# Substitutions in an antibody Fv against the resolvase RusA

The target is RusA, a prophage-encoded Holliday junction resolvase from Brevibacterium. The binder is an antibody Fv with a heavy chain (HC) and a light chain (LC), each numbered sequentially.

Target sequence: MTELIVDIHKDMWQTANDRTHWARKAKRTKAVRLLANMTARSQKLTVPTPCIAIAQIGYLAADKSRVDVDNAQPTLKAVIDGITDAGAWADDDSKSVGEISYRRGPRSPVKDHYRIHLKFIDQHVPF

Starting design: VH: EVQLQQSGAELVKPGASVKLSCTASGFDDRDDQMHWVKQRPEQGLEWIGRIQLSNGNTRYDPKFQGKATITADTSSNSAYLQVSSLTSEDTAVYYCARGFGGQFMFHYWGQGTSVTVSS VL: DIQMTQTTSSLSASLGDRVTISCRASQDKKIIENWYQQKPDGTVKLLIYYSWFLASGVPSRFSGSGSGTDYSLTISNLEQEDVATYFCQQQFPSVLTFGGGTKLEIK

Predicted starting complex, target first:
């Protein structure tokens, strides 16, 4: 199974409800995109195409079970863009990822970091 | 509390080898990397390489290939740096340093271990 | 290999000054660039990561900037505790290099 783990410091994390300055959002997006790019290149990631992706989101300690995993969407998009920048898709566009499922994962094991754990399944499987 | 504790100072002869240790506490070791950094007297910092603690995978700066060997022992939460065929160029302070999850921004540093290569 | 050059090896300034320390990458690549402070006693800490973000506990008088090949660290309202050597550091993709360092002293 092909996997990528990206641990994202809370200062770089964005939610759909974040109404802070767009300049800060842009810096966070750039940082996460760079991090994902370098992580993918560092492990020589090659994602099979077509595939289905499962994103397990590890939240900070003390987060309640009611945390809406869809709030991770802006940060996950930046991660996917970074994988694309690294040239990690076996085919050269994001259409190779048929569907991305968002799930709450185990609490993040890294202090002050959220975790995006992507698992790529080498097949198109409807959920 | 997160800490990186390094072994004590070493006085060694040219041609010998030295093995330095760095013990981590307060970390989740399975997902982290341990890095080694060299600083010769009154000079800058040089990255030697790193080891992924979960699987033992290493990367080195080309300048240290064949000179430095990084290992780890997960049972003791320790990483080691071995420097071989010592010369005066190896006289330095050696730091261990640690970031998070494949990242090379070093949030935590050990106190440094002084190695003196002397006849 | 991407080398990071800090052409100013030593810098002297007065309390309260605004100082800028420069760092240049040898190639125009998408790099991750960070800054570290080494106190005279040898203690090293991270100041700035991804060129813009302050590390935990770092005063807001520190800031970073840069893109392409040109990067900088700015210290406003210089204080005595800022006497240190400052290193830039880059990653691309799995190899990492430091700049030569800039030693900052207070007159």
């Amino acid at each position: 199974m092909t996997e990528l783990i990206v641990d994202i410091h809370k200062d770089m994390w964005q939610t759909a409800n974040d109404r802070t300055h767009w300049a800060r959002k842009a810096k966070r997006t750039k940082a996460v995109r760079l991090l994902a790019n370098m992580t993918a290149r560092s492990q020589k990631l090659t994602v099979p195409t077509p595939c289905i992706a499962i994103a397990q989101i590890g939240y900070l300690a003390a987060d309640k079970s009611r945390v809406d995993v869809d709030n991770a969407q802006p940060t996950l998009k930046a991660v996917i863009d970074g994988i694309t920048d690294a040239g990690a898709w076996a085919d050269d566009d994001s259409k190779s990822v048929g569907e991305i499922s968002y799930r709450r994962g185990p609490r993040s094991p890294v202090k002050d970091h959220y975790r995006i754990h992507l698992k790529f399944i080498d097949q198109h499987v409807p959920f | 509390e997160v800490q990186l504790q390094q072994s004590g100072a070493e006085l060694v002869k040219p041609g010998a080898s030295v093995k330095l240790s760095c013990t981590a506490s307060g970390f989740d070791d399975r997902d982290d990397q341990m890095h080694w950094v060299k600083q010769r007297p009154e000079q800058g910092l040089e990255w030697i390489g790193r080891i992924q603690l979960s699987n033992g995978n290493t990367r080195y700066d080309p300048k240290f290939q064949g000179k430095a060997t990084i290992t780890a022992d997960t049972s003791s939460n320790s990483a080691y740096l071995q420097v071989s065929s010592l010369t005066s160029e190896d006289t330095a302070v050696y730091y261990c340093a640690r970031g998070f999850g494949g990242q090379f921004m070093f949030h935590y540093w050990g106190q440094g271990t002084s190695v003196t290569v002397s006849s | 290999d991407i080398q990071m050059t800090q052409t100013t090896s030593s810098l002297s300034a007065s309390l309260g000054d605004r100082v800028t320390i420069s760092c240049r990458a040898s190639q125009d690549k998408k790099i991750i660039e960070n800054w570290y402070q080494q106190k005279p006693d040898g203690t090293v800490k991270l100041l700035i990561y991804y060129s813009w973000f302050l590390a935990s506990g770092v005063p807001s008088r520190f800031s970073g900037s840069g893109s392409g090949t040109d990067y900088s660290l700015t210290i406003s309202n210089l204080e005595q505790e800022d006497v240190a050597t400052y290193f830039c550091q880059q990653q691309f993709p799995s190899v990492l290099t430091f700049g030569g360092g800039t030693k900052l002293e207070i007159k």

The structures and effects described here come from computation and remain unverified by experiment.

The starting design sits mainly against a helical face of the target. LC Y50, W52 and F53 cover target M12, K27, R28, A31 and L35, while LC I32, F92 and P93 cover target L34, M38 and R41. LC Y49 hydrogen-bonds to target H9 and D11. HC Q103 touches target L35 and bonds to the backbone of target D7, HC F100 rests on target V110 and H113, and HC D31 forms a salt bridge with target R115.

Each design is built on and compared with the baseline, the best design so far.

## Design 1

The substitutions are D to Q at HC position 31 and P to W at LC position 93. The aspartate pairs with target R115, and the proline lies against target R41.

Carrying both, the binder is predicted to be greatly impaired in binding, and the baseline stands. No reliable pose emerges. Lost charge pairing or the bulk of tryptophan could be responsible.

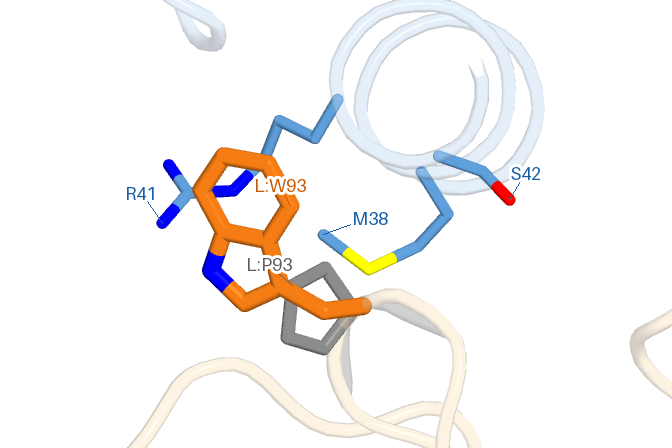
P to W at LC position 93, overlaid on the earlier pose near target M38, R41 and S42, with the old side chain gray, the new one orange and target residues blue. Here and below, any dashes link polar atoms that lie close in one sampled model; the text goes by what most predictions agree on, which may be fewer bonds.

## Design 2

P to A at LC position 93 replaces the ring touching target R41.

On this prediction, the substitution would make binding weaker, so proline stays. The pose is again uncertain. Proline restricts the backbone and may hold CDR-L3 in a shape that suits the target.

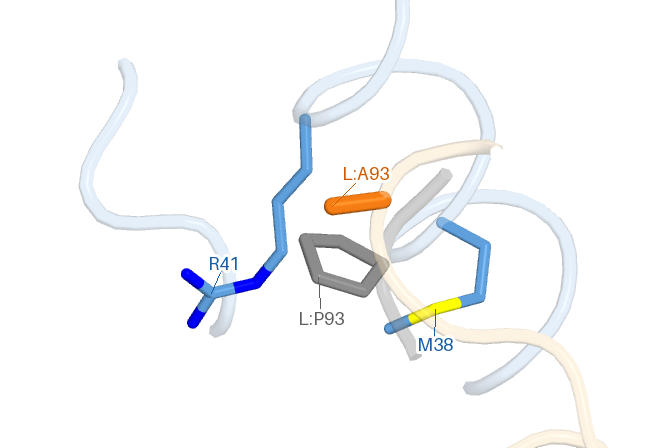
P to A at LC position 93, with target M38 and R41.

## Design 3

G to E at HC position 101 changes a CDR-H3 residue that grazes target D7.

In this variant, predicted recognition of the target is better, and it becomes the baseline. The glutamate finds no lasting contact, but HC F104 now meets target L35 and T39, and HC R30 reaches target V110. HC D31 loses its salt bridge and HC F100 its contacts. Replacing a flexible glycine may reshape the loop, bringing its aromatic ring at HC position 104 onto the helix.

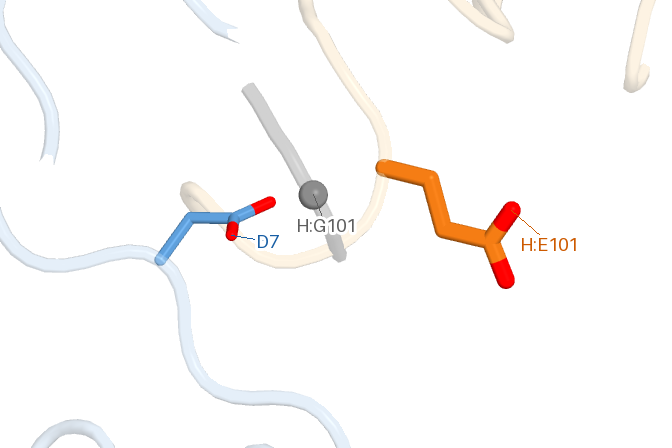
G to E at HC position 101, with target D7.

## Design 4

This design combines F to S at HC position 100 with Q to A at LC position 91. The phenylalanine now has no stable contact, and the glutamine only brushes target M38.

After these substitutions, the binder is expected to gain affinity, and both enter the baseline. The new residues engage the target no more than the old ones. However, the LC K30 backbone gains a hydrogen bond to target R41 and LC I32 reaches target L35, while HC R30 leaves target V110. Smaller side chains may let neighboring loops settle, though neither can be credited alone.

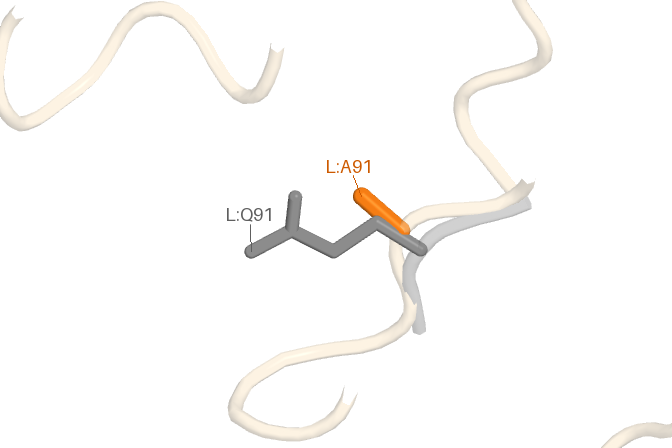
Q to A at LC position 91, with no target residue near enough to show.

## Design 5

F to I at LC position 53 replaces a CDR-L2 ring lying across target D11, M12, R28 and A31.

Incorporating it is predicted to reduce affinity sharply, and the baseline is kept. Isoleucine touches target H9, D11 and M12 but misses R28 and A31. The pose shifts, and LC K30 loses its bond to target R41. A short, branched side chain probably cannot span this patch as a flat ring does.

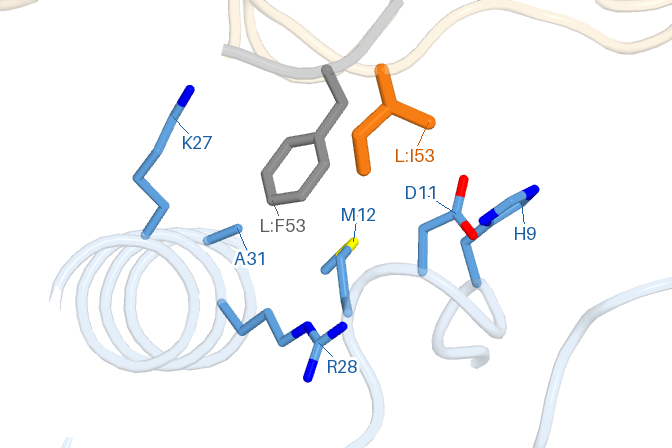
F to I at LC position 53, with target H9, D11, M12, K27, R28 and A31.

## Design 6

The substitutions are K to F at LC position 30 and S to G at LC position 51. The lysine's backbone bonds to target R41, while the serine has no regular target partner.

The pair greatly weakens modelled binding and is dropped. LC F30 lies against target D85 without the backbone bond, and LC I32 leaves target L35. That bond needs no particular side chain, so its loss suggests that CDR-L1 has moved, though the glycine may contribute.

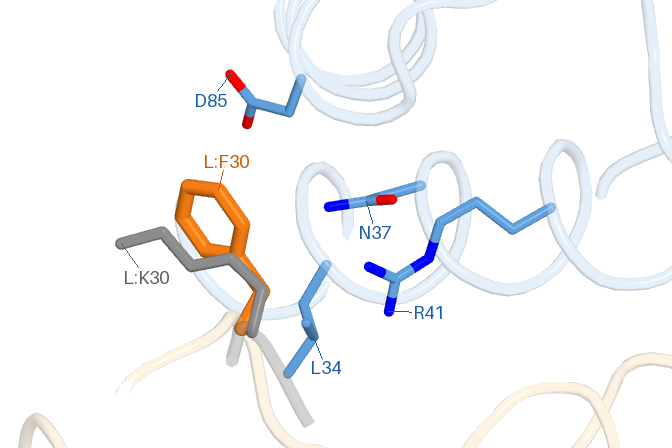
K to F at LC position 30, with target L34, N37, R41 and D85.

## Design 7

Here D to Y at HC position 31 accompanies I to F at LC position 32. The aspartate no longer holds a contact, and the isoleucine sits on target L34, L35 and M38.

Carrying both, the binder is improved in predicted binding and becomes the baseline. LC F32 keeps those hydrophobic partners and adds target A31. LC I31 gains target M38, LC W52 gains target A31, and the LC K29 backbone bonds to target R41. LC P93 leaves target M38 and R41, and HC Q103 loses a bond to target H113. The broader ring plausibly covers the nonpolar helix face better. HC Y31 stays off the target, but an indirect role cannot be excluded.

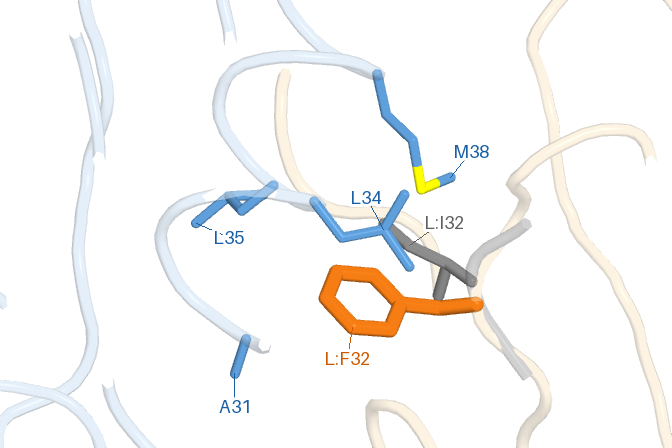
I to F at LC position 32, with target A31, L34, L35 and M38.

## Design 8

E to L at HC position 101 is paired with F to I at LC position 53. The glutamate has no lasting contact, while the ring now covers target D11, M12, K27 and A31.

On this prediction, the pair would make binding much weaker, so neither is kept. The leucine finds no partner, and the isoleucine reaches only target H9 and M12. Hydrogen bonds from HC Q103 to target D7 and from LC Y49 to target H9 disappear. Given design 5, losing the ring could be explanation enough.

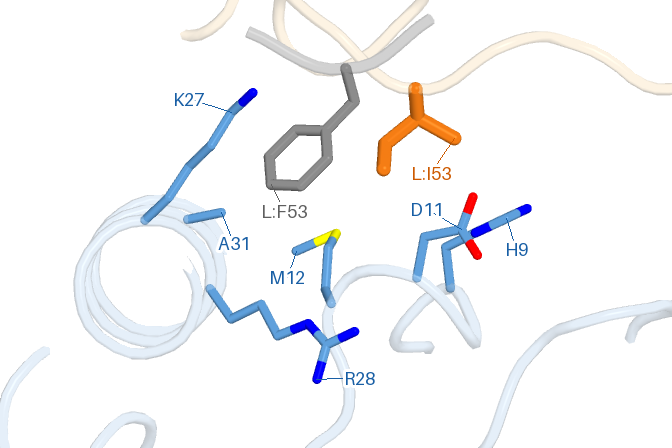
F to I at LC position 53, beside target H9, M12, K27 and A31.

## Design 9

F to I at LC position 53 comes with S to L at LC position 94. The ring spans target D11, M12, K27 and A31, and the serine has no consistent contact.

In this variant, computed recognition is far poorer, and the baseline holds. The leucine merely skims target S42. The isoleucine again settles on target H9 and M12, and the same hydrogen bonds vanish as in design 8, pointing to the shared substitution.

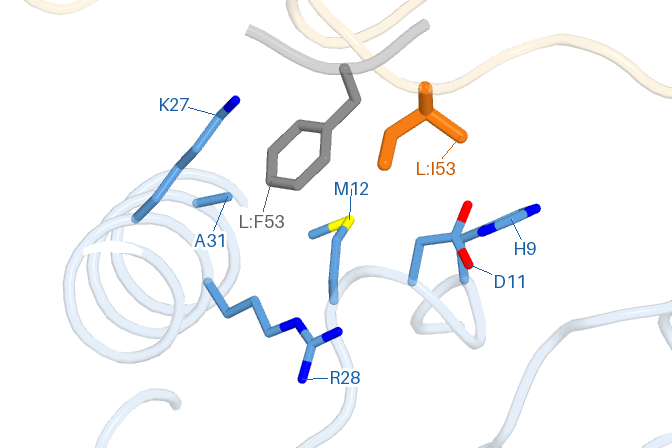
F to I at LC position 53, near target H9, D11, M12 and A31.

## Design 10

This design makes K to F at LC position 30 and E to V at LC position 33. The lysine's backbone bonds to target R41, and the glutamate stays clear of the target.

After these substitutions, a large loss in affinity is expected, and both are discarded. LC F30 rests on target L34 without the backbone bond, and the valine makes no contact. LC I31, F53 and F92 lose target M38, K27 and S42, respectively. The new hydrophobic contact apparently cannot offset the wider disruption.

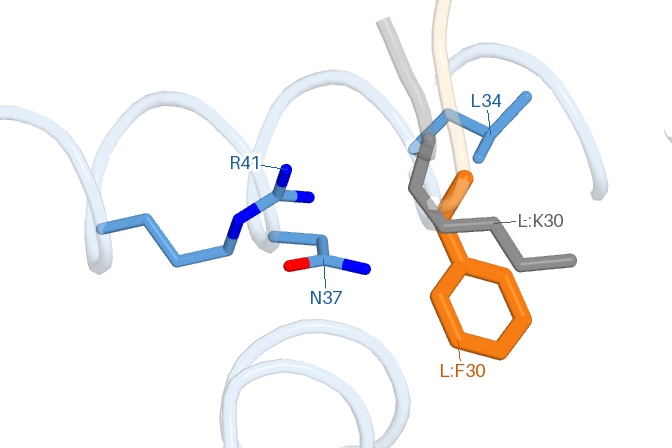
K to F at LC position 30, with target L34, N37 and R41.

## Design 11

F to I at LC position 53 joins P to D at LC position 93. The ring covers target D11, M12, K27 and A31, and the proline touches target S42.

Incorporating both is predicted to reduce affinity severely, leaving the baseline in place. The aspartate forms a salt bridge with target R41, but the isoleucine retreats to target H9 and M12. The pose moves, breaking the bonds from LC K29 to target R41 and HC Q103 to target D7. The new charge pair seems insufficient to replace the ring and the proline.

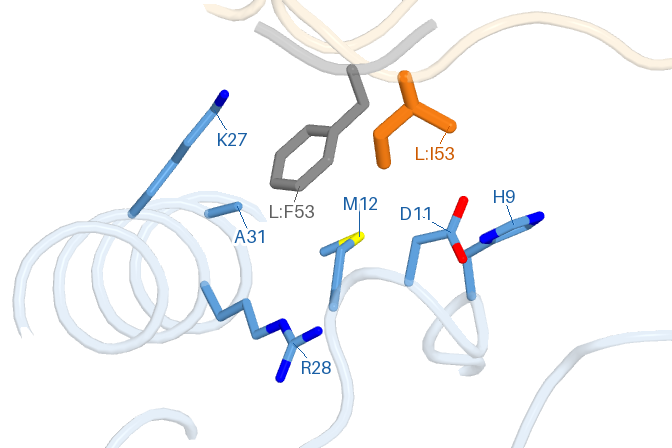
F to I at LC position 53, among target H9, D11, M12, K27 and A31.

## Design 12

The substitutions are Q to Y at HC position 33, where there is no stable contact, and K to F at LC position 30, whose backbone bonds to target R41.

Together they markedly weaken modelled binding and are set aside. The tyrosine gains no partner, and LC F30 scarcely reaches target L34. Neither LC position 29 nor 30 bonds to target R41 any longer. HC R30 also approaches target R115, which may add charge repulsion.

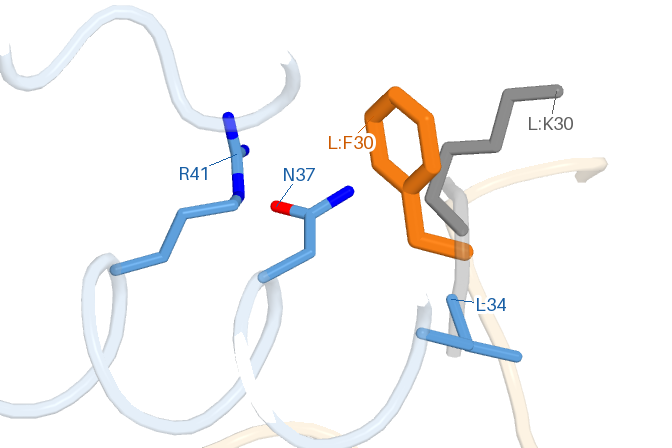
K to F at LC position 30, beside target L34, N37 and R41.

## Design 13

M to F at HC position 105 is combined with K to F at LC position 30. The methionine has no persistent contact, while the lysine's backbone bonds to target R41.

Carrying both, the binder is predicted to be heavily impaired in binding, so the baseline remains. HC F105 stays off the target, and LC F30 lies on target L34. The CDR-L1 bonds to target R41 are lost again. Although never tested alone, phenylalanine at LC position 30 is the likely common cause.

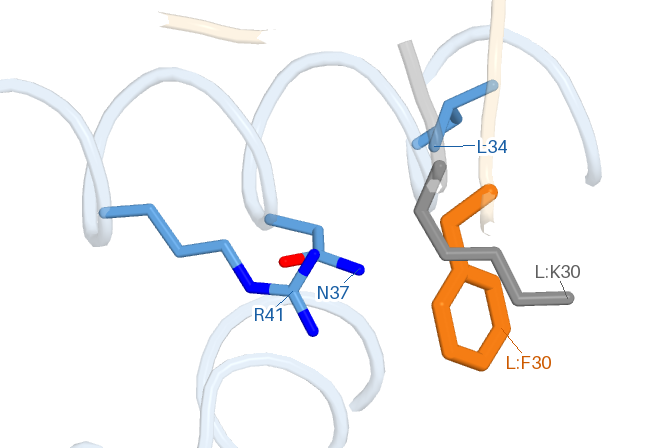
K to F at LC position 30, near target L34, N37 and R41.

## Design 14

This design makes I to V at LC position 31 and L to I at LC position 54. The isoleucine contacts target M38, and the leucine lightly touches target D11.

On this prediction, the pair would leave binding about the same, and the baseline is retained. Valine preserves the contact with target M38, while the marginal one with target D11 fades. These conservative changes probably disturb little.

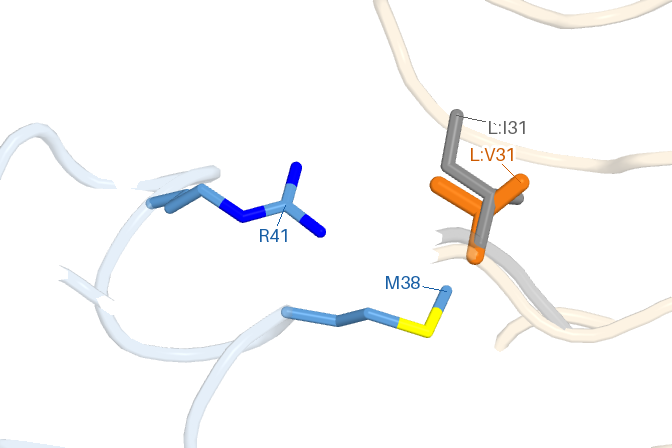
I to V at LC position 31, with target M38 and R41.

## What this target wants from a binder

Design 7 is the best overall, with a confidently modelled interface and far better predicted binding than the start. It carries HC Y31, S100 and E101, and LC F32 and A91.

Final design: VH: EVQLQQSGAELVKPGASVKLSCTASGFDDRYDQMHWVKQRPEQGLEWIGRIQLSNGNTRYDPKFQGKATITADTSSNSAYLQVSSLTSEDTAVYYCARGSEGQFMFHYWGQGTSVTVSS VL: DIQMTQTTSSLSASLGDRVTISCRASQDKKIFENWYQQKPDGTVKLLIYYSWFLASGVPSRFSGSGSGTDYSLTISNLEQEDVATYFCQQAFPSVLTFGGGTKLEIK

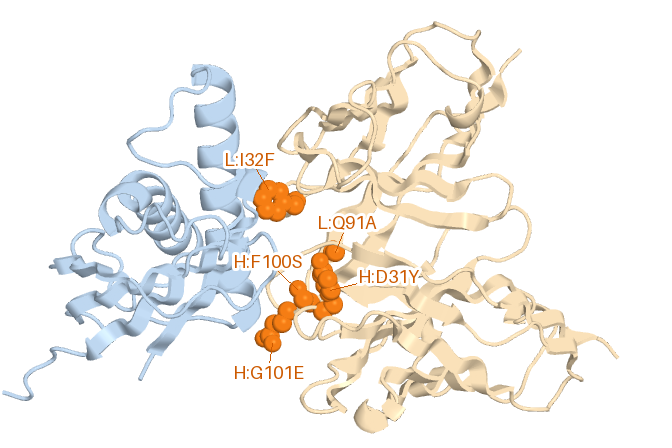
The final complex, with the target pale blue, the binder pale orange and side chains that differ from the start as orange spheres.

The predictions favor aromatic side chains over the target's helices. LC F32, LC F92 and HC F104 cover the face running from target A31 through L35 and M38 to S42. LC Y50, W52 and F53 cover the neighboring patch around target M12 and K27. The ring at LC position 53 has the most direct support, while a smaller aliphatic residue appears sufficient at LC position 31.

Polar contacts frame this core. The LC K29 and K30 backbones bond to target R41, LC Y49 to target H9, and HC Q103 and R30 to the backbones of target D7 and K111, respectively. Away from direct contact, the predictions favor glutamate over glycine at HC position 101 and, as a pair, small residues at HC position 100 and LC position 91.

They disfavor isoleucine at LC position 53, replacing LC P93 and, in every pairing tried, phenylalanine at LC position 30. A new salt bridge or hydrophobic contact offers little expected benefit when the surrounding contacts are disrupted.